# Minibinder variants against 7-carboxy-7-deazaguanine synthase

The target is 7-carboxy-7-deazaguanine synthase from the DPANN group of archaea, possibly just one domain of it.

Target sequence: MKGRIVEIFSSFQGEGLLAGKRQIFIRLAGCNLNCNYCDTKYAKVDGRWMDIDEVIDEVLRRMSNDLHSISFTGGEPLLQHKFVGEVVYKLKEQGFMTYLETNGTFPERLKEIIEGFDFTSIDIKLPSHFQNMDIEEYKQILNKELCSIQVSHDGGVITFVKMVLLRNTTYTEVEEICEELGKAIDDRAISLILQPVTPIGEVKTPTFEQLVRMSEIASCYIRSVYVLPQVHRYMGWR

The starting design is a helical minibinder of 82 residues: MEEELDRFYERASRLDREIADDEELFRVLNQVQNEAFLVEYKAEEVALQGGDEEAERELEAALAELNRQADEILEEYRRRNS

The target's site includes strand residues K2, R4 and W49, loops carrying A29 to N32, Q80 and F106, and helical residues such as V45, L79, R109, E112 and K144. The binder meets it with helices 1 and 2.

All structures and outcomes here come from computation, and none from experiment. Each variant is built on and compared with the reference, the best design up to that point. Swapped positions always belong to the binder.

## Y to R at position 9, E to R at 40, E to L at 45

The binder's Y9 rests on the target's W49, E40 grazes target R109, and E45 forms a salt bridge with target K144. The triple variant is predicted to be a much worse binder, and no reliable complex emerges. Losing an aromatic contact, losing a salt bridge and bringing a positive charge near R109 could each contribute.

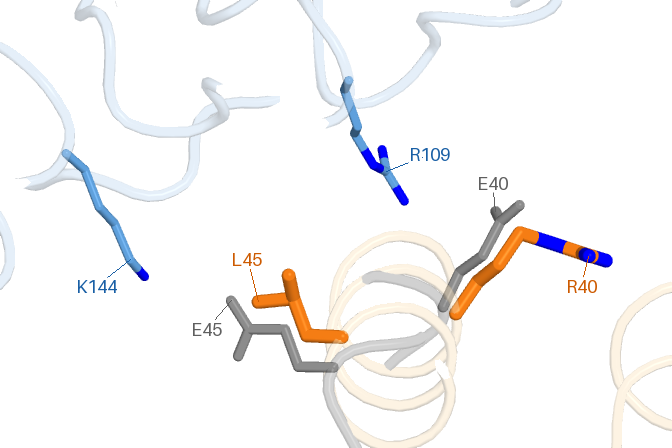
E to L at position 45 and E to R at 40, overlaid on the earlier pose near R109 and K144, with old side chains gray, new ones orange and target residues blue. Dashes in these pictures mark polar contacts in a single prediction; some don't hold up in repeat predictions, and the text doesn't count them.

## R to E at position 17, N to Q at 34, E to Q at 40

The binder's R17 sits near the like-charged target K2, and E40 skims target R109. Binder N34 lies against the target's G30 and hydrogen bonds to its R4 and the backbone of K44 and D46. Carrying these swaps, the modelled complex appears far less stable than the reference, with no dependable pose. The longer glutamine may not fit the snug site of N34, but that swap is not tested alone.

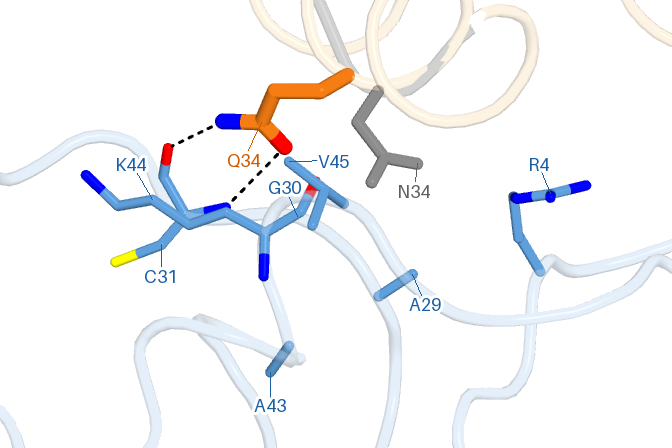
N to Q at position 34, with target R4, G30, K44 and their neighbors.

## F to E at position 37

The binder's F37 lies against the target's R4, L79 and Q80. With glutamate in its place, the binder is predicted to underperform the reference by a wide margin. It cannot be placed with confidence, probably because a charge is costly to bury where the ring sat, even near R4.

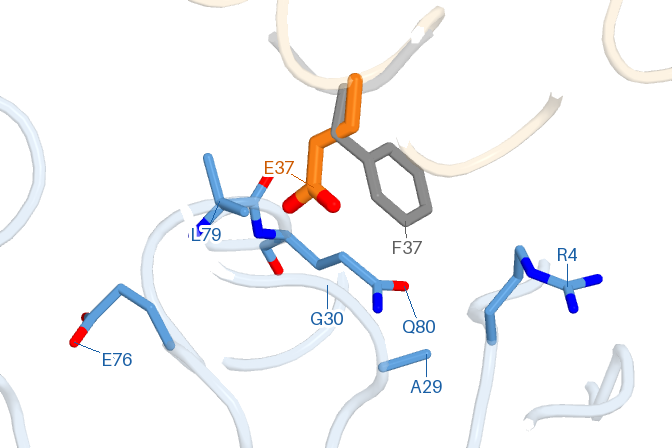
F to E at position 37, overlaid on the earlier pose among target R4, L79 and Q80.

## Y to A at position 41

The binder's Y41 leans on the target's L79 and F106. The alanine variant is predicted to bind far more tightly and becomes the reference. A41 keeps the F106 contact, while binder F37 now reaches target W49 and binder E44 nears the like-charged target E112. The tyrosine may have been too bulky to let helix 2 settle.

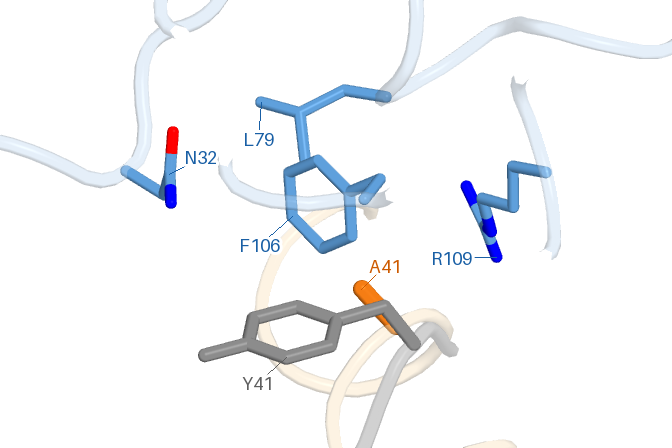
Y to A at position 41, beside target L79, F106 and R109.

## E to K at position 45

This swap reverses the charge of the binder's E45, which pairs with target K144. Predicted affinity is maintained, and the reference stays. K45 finds no lasting partner, and contacts shift around binder N30 and N34. The salt bridge appears dispensable.

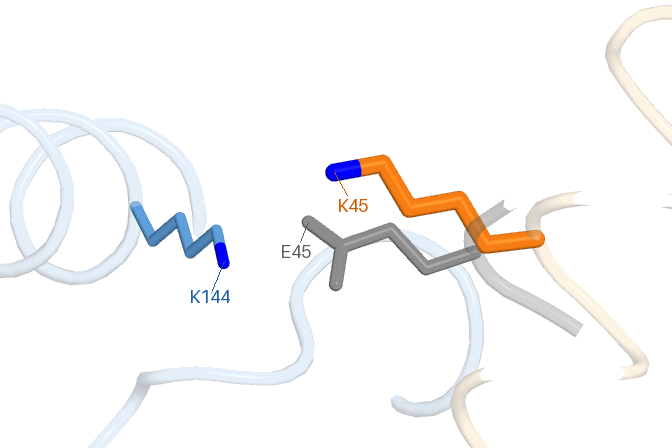
E to K at position 45, with target K144.

## F to K at position 37, E to K at 40, E to D at 45

The binder's F37 touches the target's R4, W49, L79 and Q80, while E40 brushes target R109 and E45 pairs with target K144. The result is expected to be a much worse binder, lacking a trustworthy pose. A charge at 37 is again a suspect, though lysine at 40 could also repel R109.

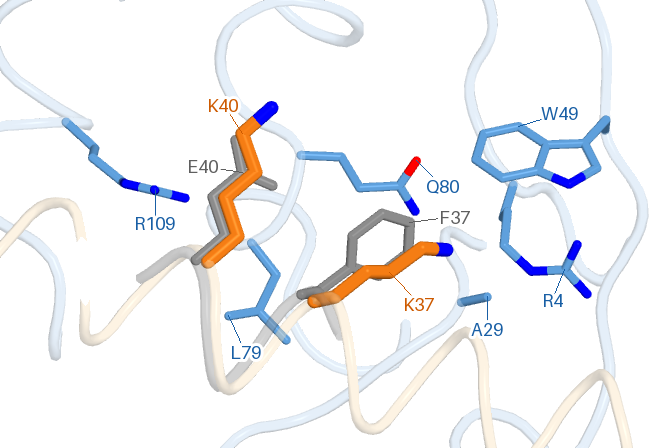
F to K at position 37 and E to K at 40, overlaid on the earlier pose near target R4, W49, L79 and R109.

## E to F at position 45

A ring replaces the binder's E45, the partner of target K144. Carrying it, the modelled complex appears less stable than the reference. F45 makes no persistent contact, and binder N34 loses hydrogen bonds to target R4 and the D46 backbone. Lysine also gave up the salt bridge without penalty, so the cost may come from an exposed hydrophobic ring or from shifts elsewhere.

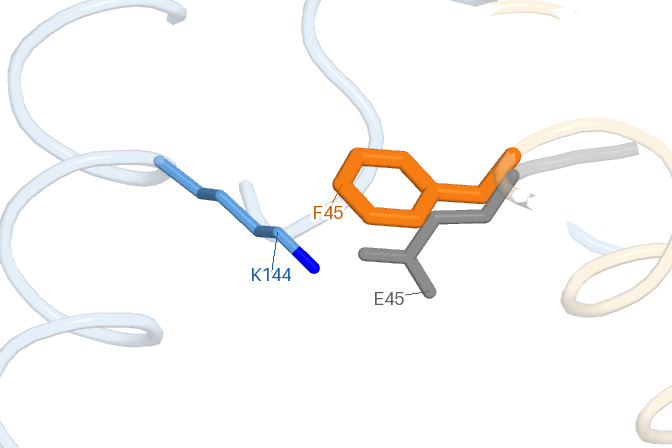
E to F at position 45, with target K144.

## L to T at position 38

The binder's L38 sits against the target's N32 and L79. With threonine in place, the binder is predicted to match the reference, which is kept. T38 only skims target C31, N32 and L79, while binder N34 gains contact with target A29. Close packing at 38 seems optional.

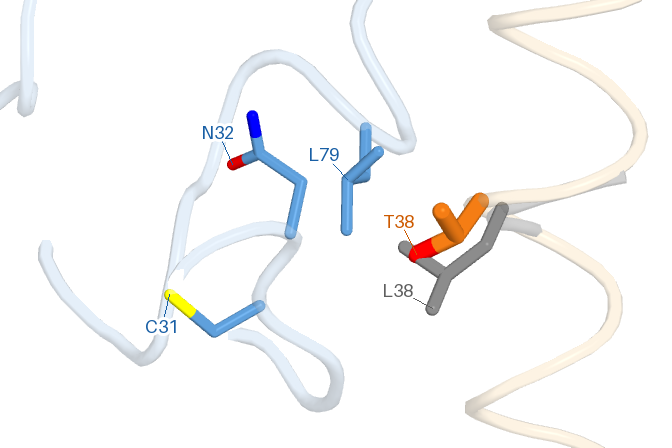
L to T at position 38, near target C31, N32 and L79.

## Q to R at position 33

The binder's Q33 lies against the target's R4 and W49 and hydrogen bonds to the latter. The arginine variant is predicted to bind far more loosely than the reference. No reliable pose is found, plausibly because a longer, positive side chain crowds and repels R4.

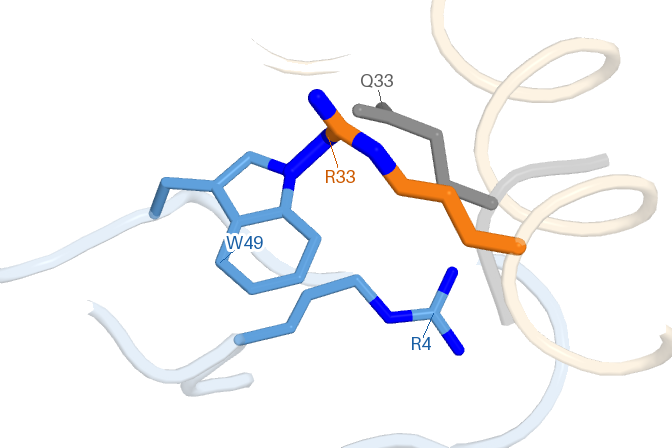
Q to R at position 33, beside target R4 and W49.

## F to L at position 37

Leucine replaces the binder ring that meets the target's R4, W49, L79 and Q80. Expected affinity holds steady, so the reference is unchanged. L37 retains only the Q80 contact, suggesting that a sizeable hydrophobic side chain suffices without being aromatic.

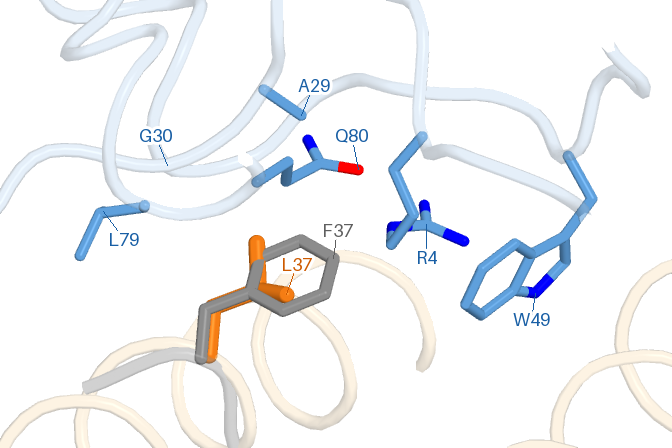
F to L at position 37, among target R4, W49, L79 and Q80.

## L to N at position 38, A to L at 41, E to R at 44

The binder's L38 touches target N32 and L79, A41 touches target F106, and E44 pairs with target R109 near E112. Together the swaps are predicted to make a much worse binder, and its placement is uncertain. Renewed bulk at 41 and a positive charge facing R109 are plausible causes that cannot be separated here.

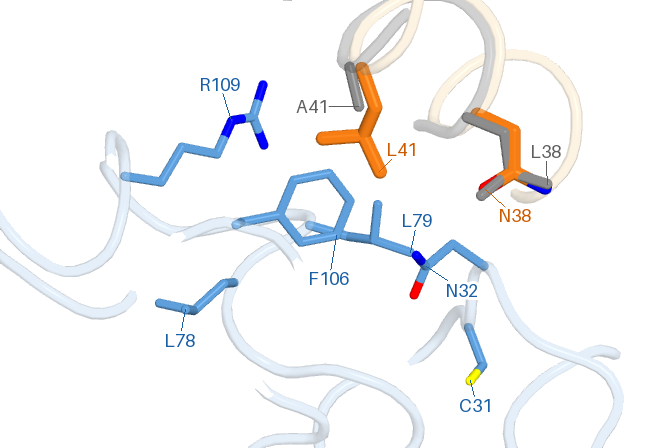
A to L at position 41 and L to N at 38, overlaid on the earlier pose near target N32, L79 and F106.

## F to T at position 37

The binder's F37, set among target R4, W49, L79 and Q80, gives way to a small polar residue. The modelled complex appears less stable than the reference. T37 just grazes L79, and binder N34 loses its hydrogen bond to the target's D46 backbone. Threonine likely fills too little of the space that leucine can still cover.

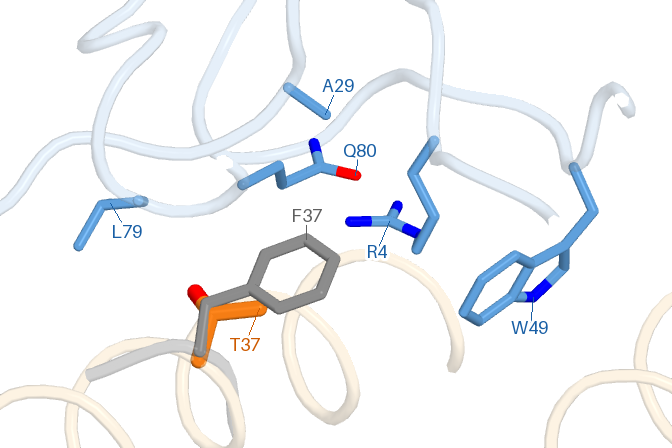
F to T at position 37, among target R4, W49, L79 and Q80.

## D to L at position 16

In the reference, the binder's D16 lightly touches target R4 and W49. With leucine in place, the binder is predicted to underperform. L16 only brushes R4, and binder Q33 no longer rests against W49. A polar group probably suits the neighborhood of R4 better.

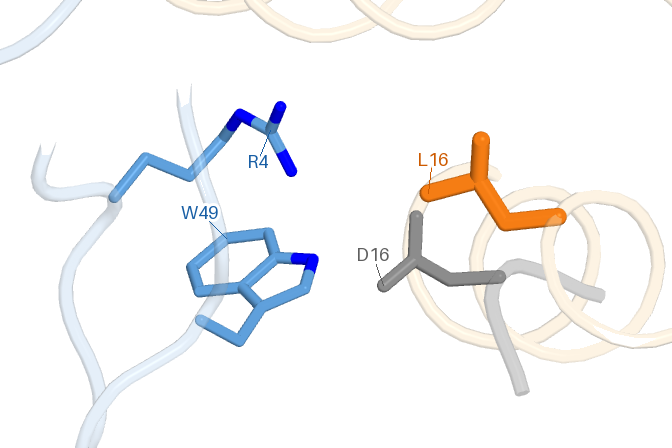
D to L at position 16, near target R4 and W49.

## E to D at position 44, L to Y at 48, E to R at 60

The binder's E44 pairs with target R109 but lies near target E112; L48 and E60 have no regular partners. This variant is predicted to bind more tightly and becomes the reference, with all three swaps carried forward.

D44 keeps the salt bridge without the close approach to E112. Y48 lies against target E108 and hydrogen bonds to E112, while R60, on helix 3, stays clear of the target. Elsewhere, binder E2 pairs with target K82, and binder N34 trades its hydrogen bond to R4 for one to the target's C31 backbone. Less repulsion and the added tyrosine contacts may both help, but neither is isolated.

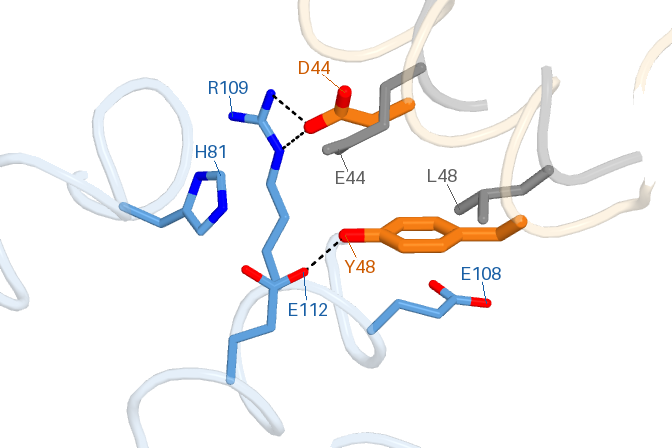
E to D at position 44 and L to Y at 48, with target H81, E108, R109 and E112.

## N to G at position 30

The binder's N30 hydrogen bonds to target R4 and rests against target V45 and D46. With glycine there, predicted affinity improves, making this the reference. G30 only skims the target's R4, K44 and V45, but binder D16 gains a hydrogen bond to target W49, and binder F37 shifts from R4 toward the target's own G30. Removing the side chain may let the binder seat better, despite glycine's usual cost in a helix.

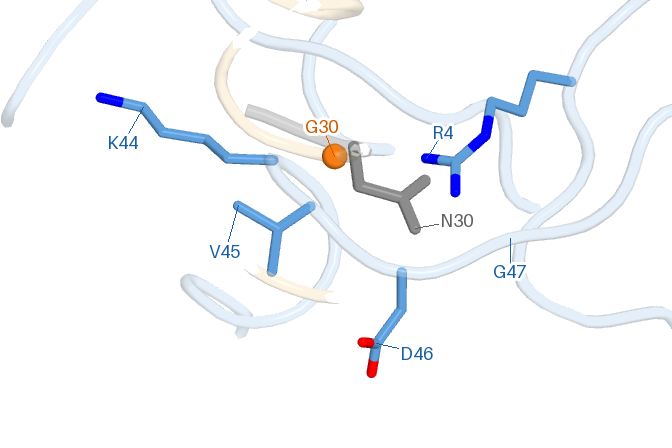
N to G at position 30, near target R4, K44, V45 and D46.

## D to Q at position 16, Q to E at 31, E to D at 40

The binder's D16 now forms a salt bridge with target R4, and both touches and hydrogen bonds to target W49. Binder Q31 rests on target V45, and E40 grazes target L79 and R109. The variant is predicted to be a neutral change and is not kept. Q16 hydrogen bonds to the backbone of target G47 and W49, E31 stays on V45, and D40 pairs with R109. The new salt bridge may offset the lost one.

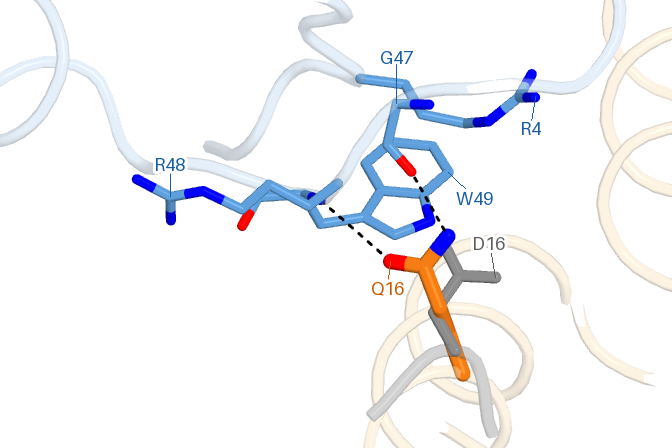
D to Q at position 16, with target R4, G47, R48 and W49.

## R to N at position 27, L to M at 38, D to N at 44

The binder's R27 touches target V45, L38 touches target N32 and L79, and D44 pairs with target R109. Carrying these swaps, the modelled complex appears less stable than the reference. N27 stays on V45, M38 keeps only N32, and N44 hydrogen bonds to R109 without a charge. Losing that salt bridge is a plausible cause, though the other swaps may share the blame.

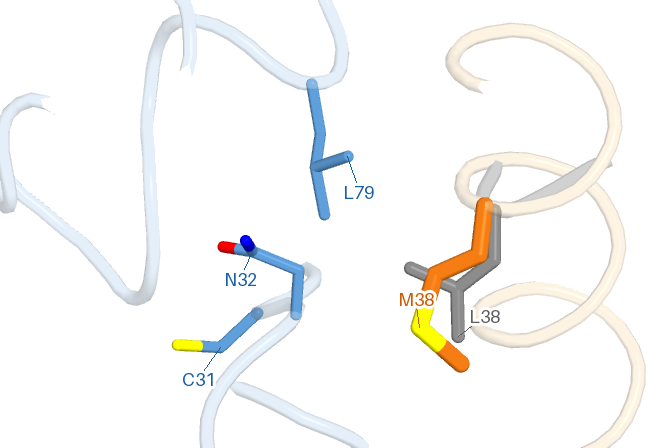
L to M at position 38, near target C31, N32 and L79.

## S to L at position 13

The binder's S13 sits against target W49. With leucine in place, the binder is predicted to match the reference, which stays. L13 touches both W49 and target K2, but binder D16 loses its packing against W49, so the changes may cancel.

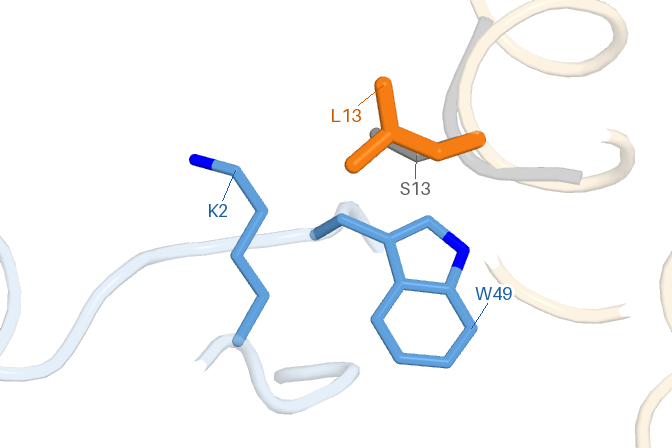
S to L at position 13, beside target K2 and W49.

## The final design and what the target favors

The best design overall carries N to G at position 30, Y to A at 41, E to D at 44, L to Y at 48 and E to R at 60. It is predicted to bind far better than the starting design, with a confidently modelled interface.

Final sequence: MEEELDRFYERASRLDREIADDEELFRVLGQVQNEAFLVEAKADEVAYQGGDEEAERELRAALAELNRQADEILEEYRRRNS

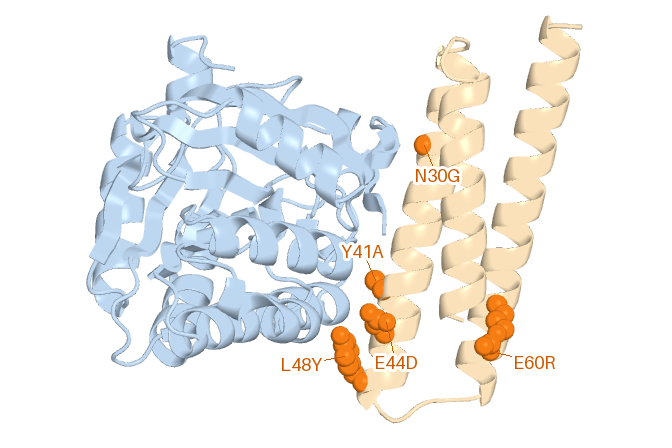
The whole final complex, with the target pale blue, the binder pale orange and side chains that differ from the start as orange spheres.

The predictions favor a large hydrophobic residue, F or L, at binder position 37, near the target's L79 and Q80. They favor small residues on either side: alanine at 41 against target F106, and glycine at 30 near target V45. Around the target's R4 and W49, they favor polar hydrogen-bonding partners, as the binder's D16 and Q33 provide. An acid at 44 facing target R109 and a tyrosine at 48 reaching target E108 and E112 also look useful, though that evidence comes from combined swaps.

There is some freedom in the binder, with leucine tolerated at 13, threonine at 38 and lysine at 45. The predictions argue against a charged or small polar residue at 37, a bulky ring at 41, arginine at 33, leucine at 16 and phenylalanine at 45.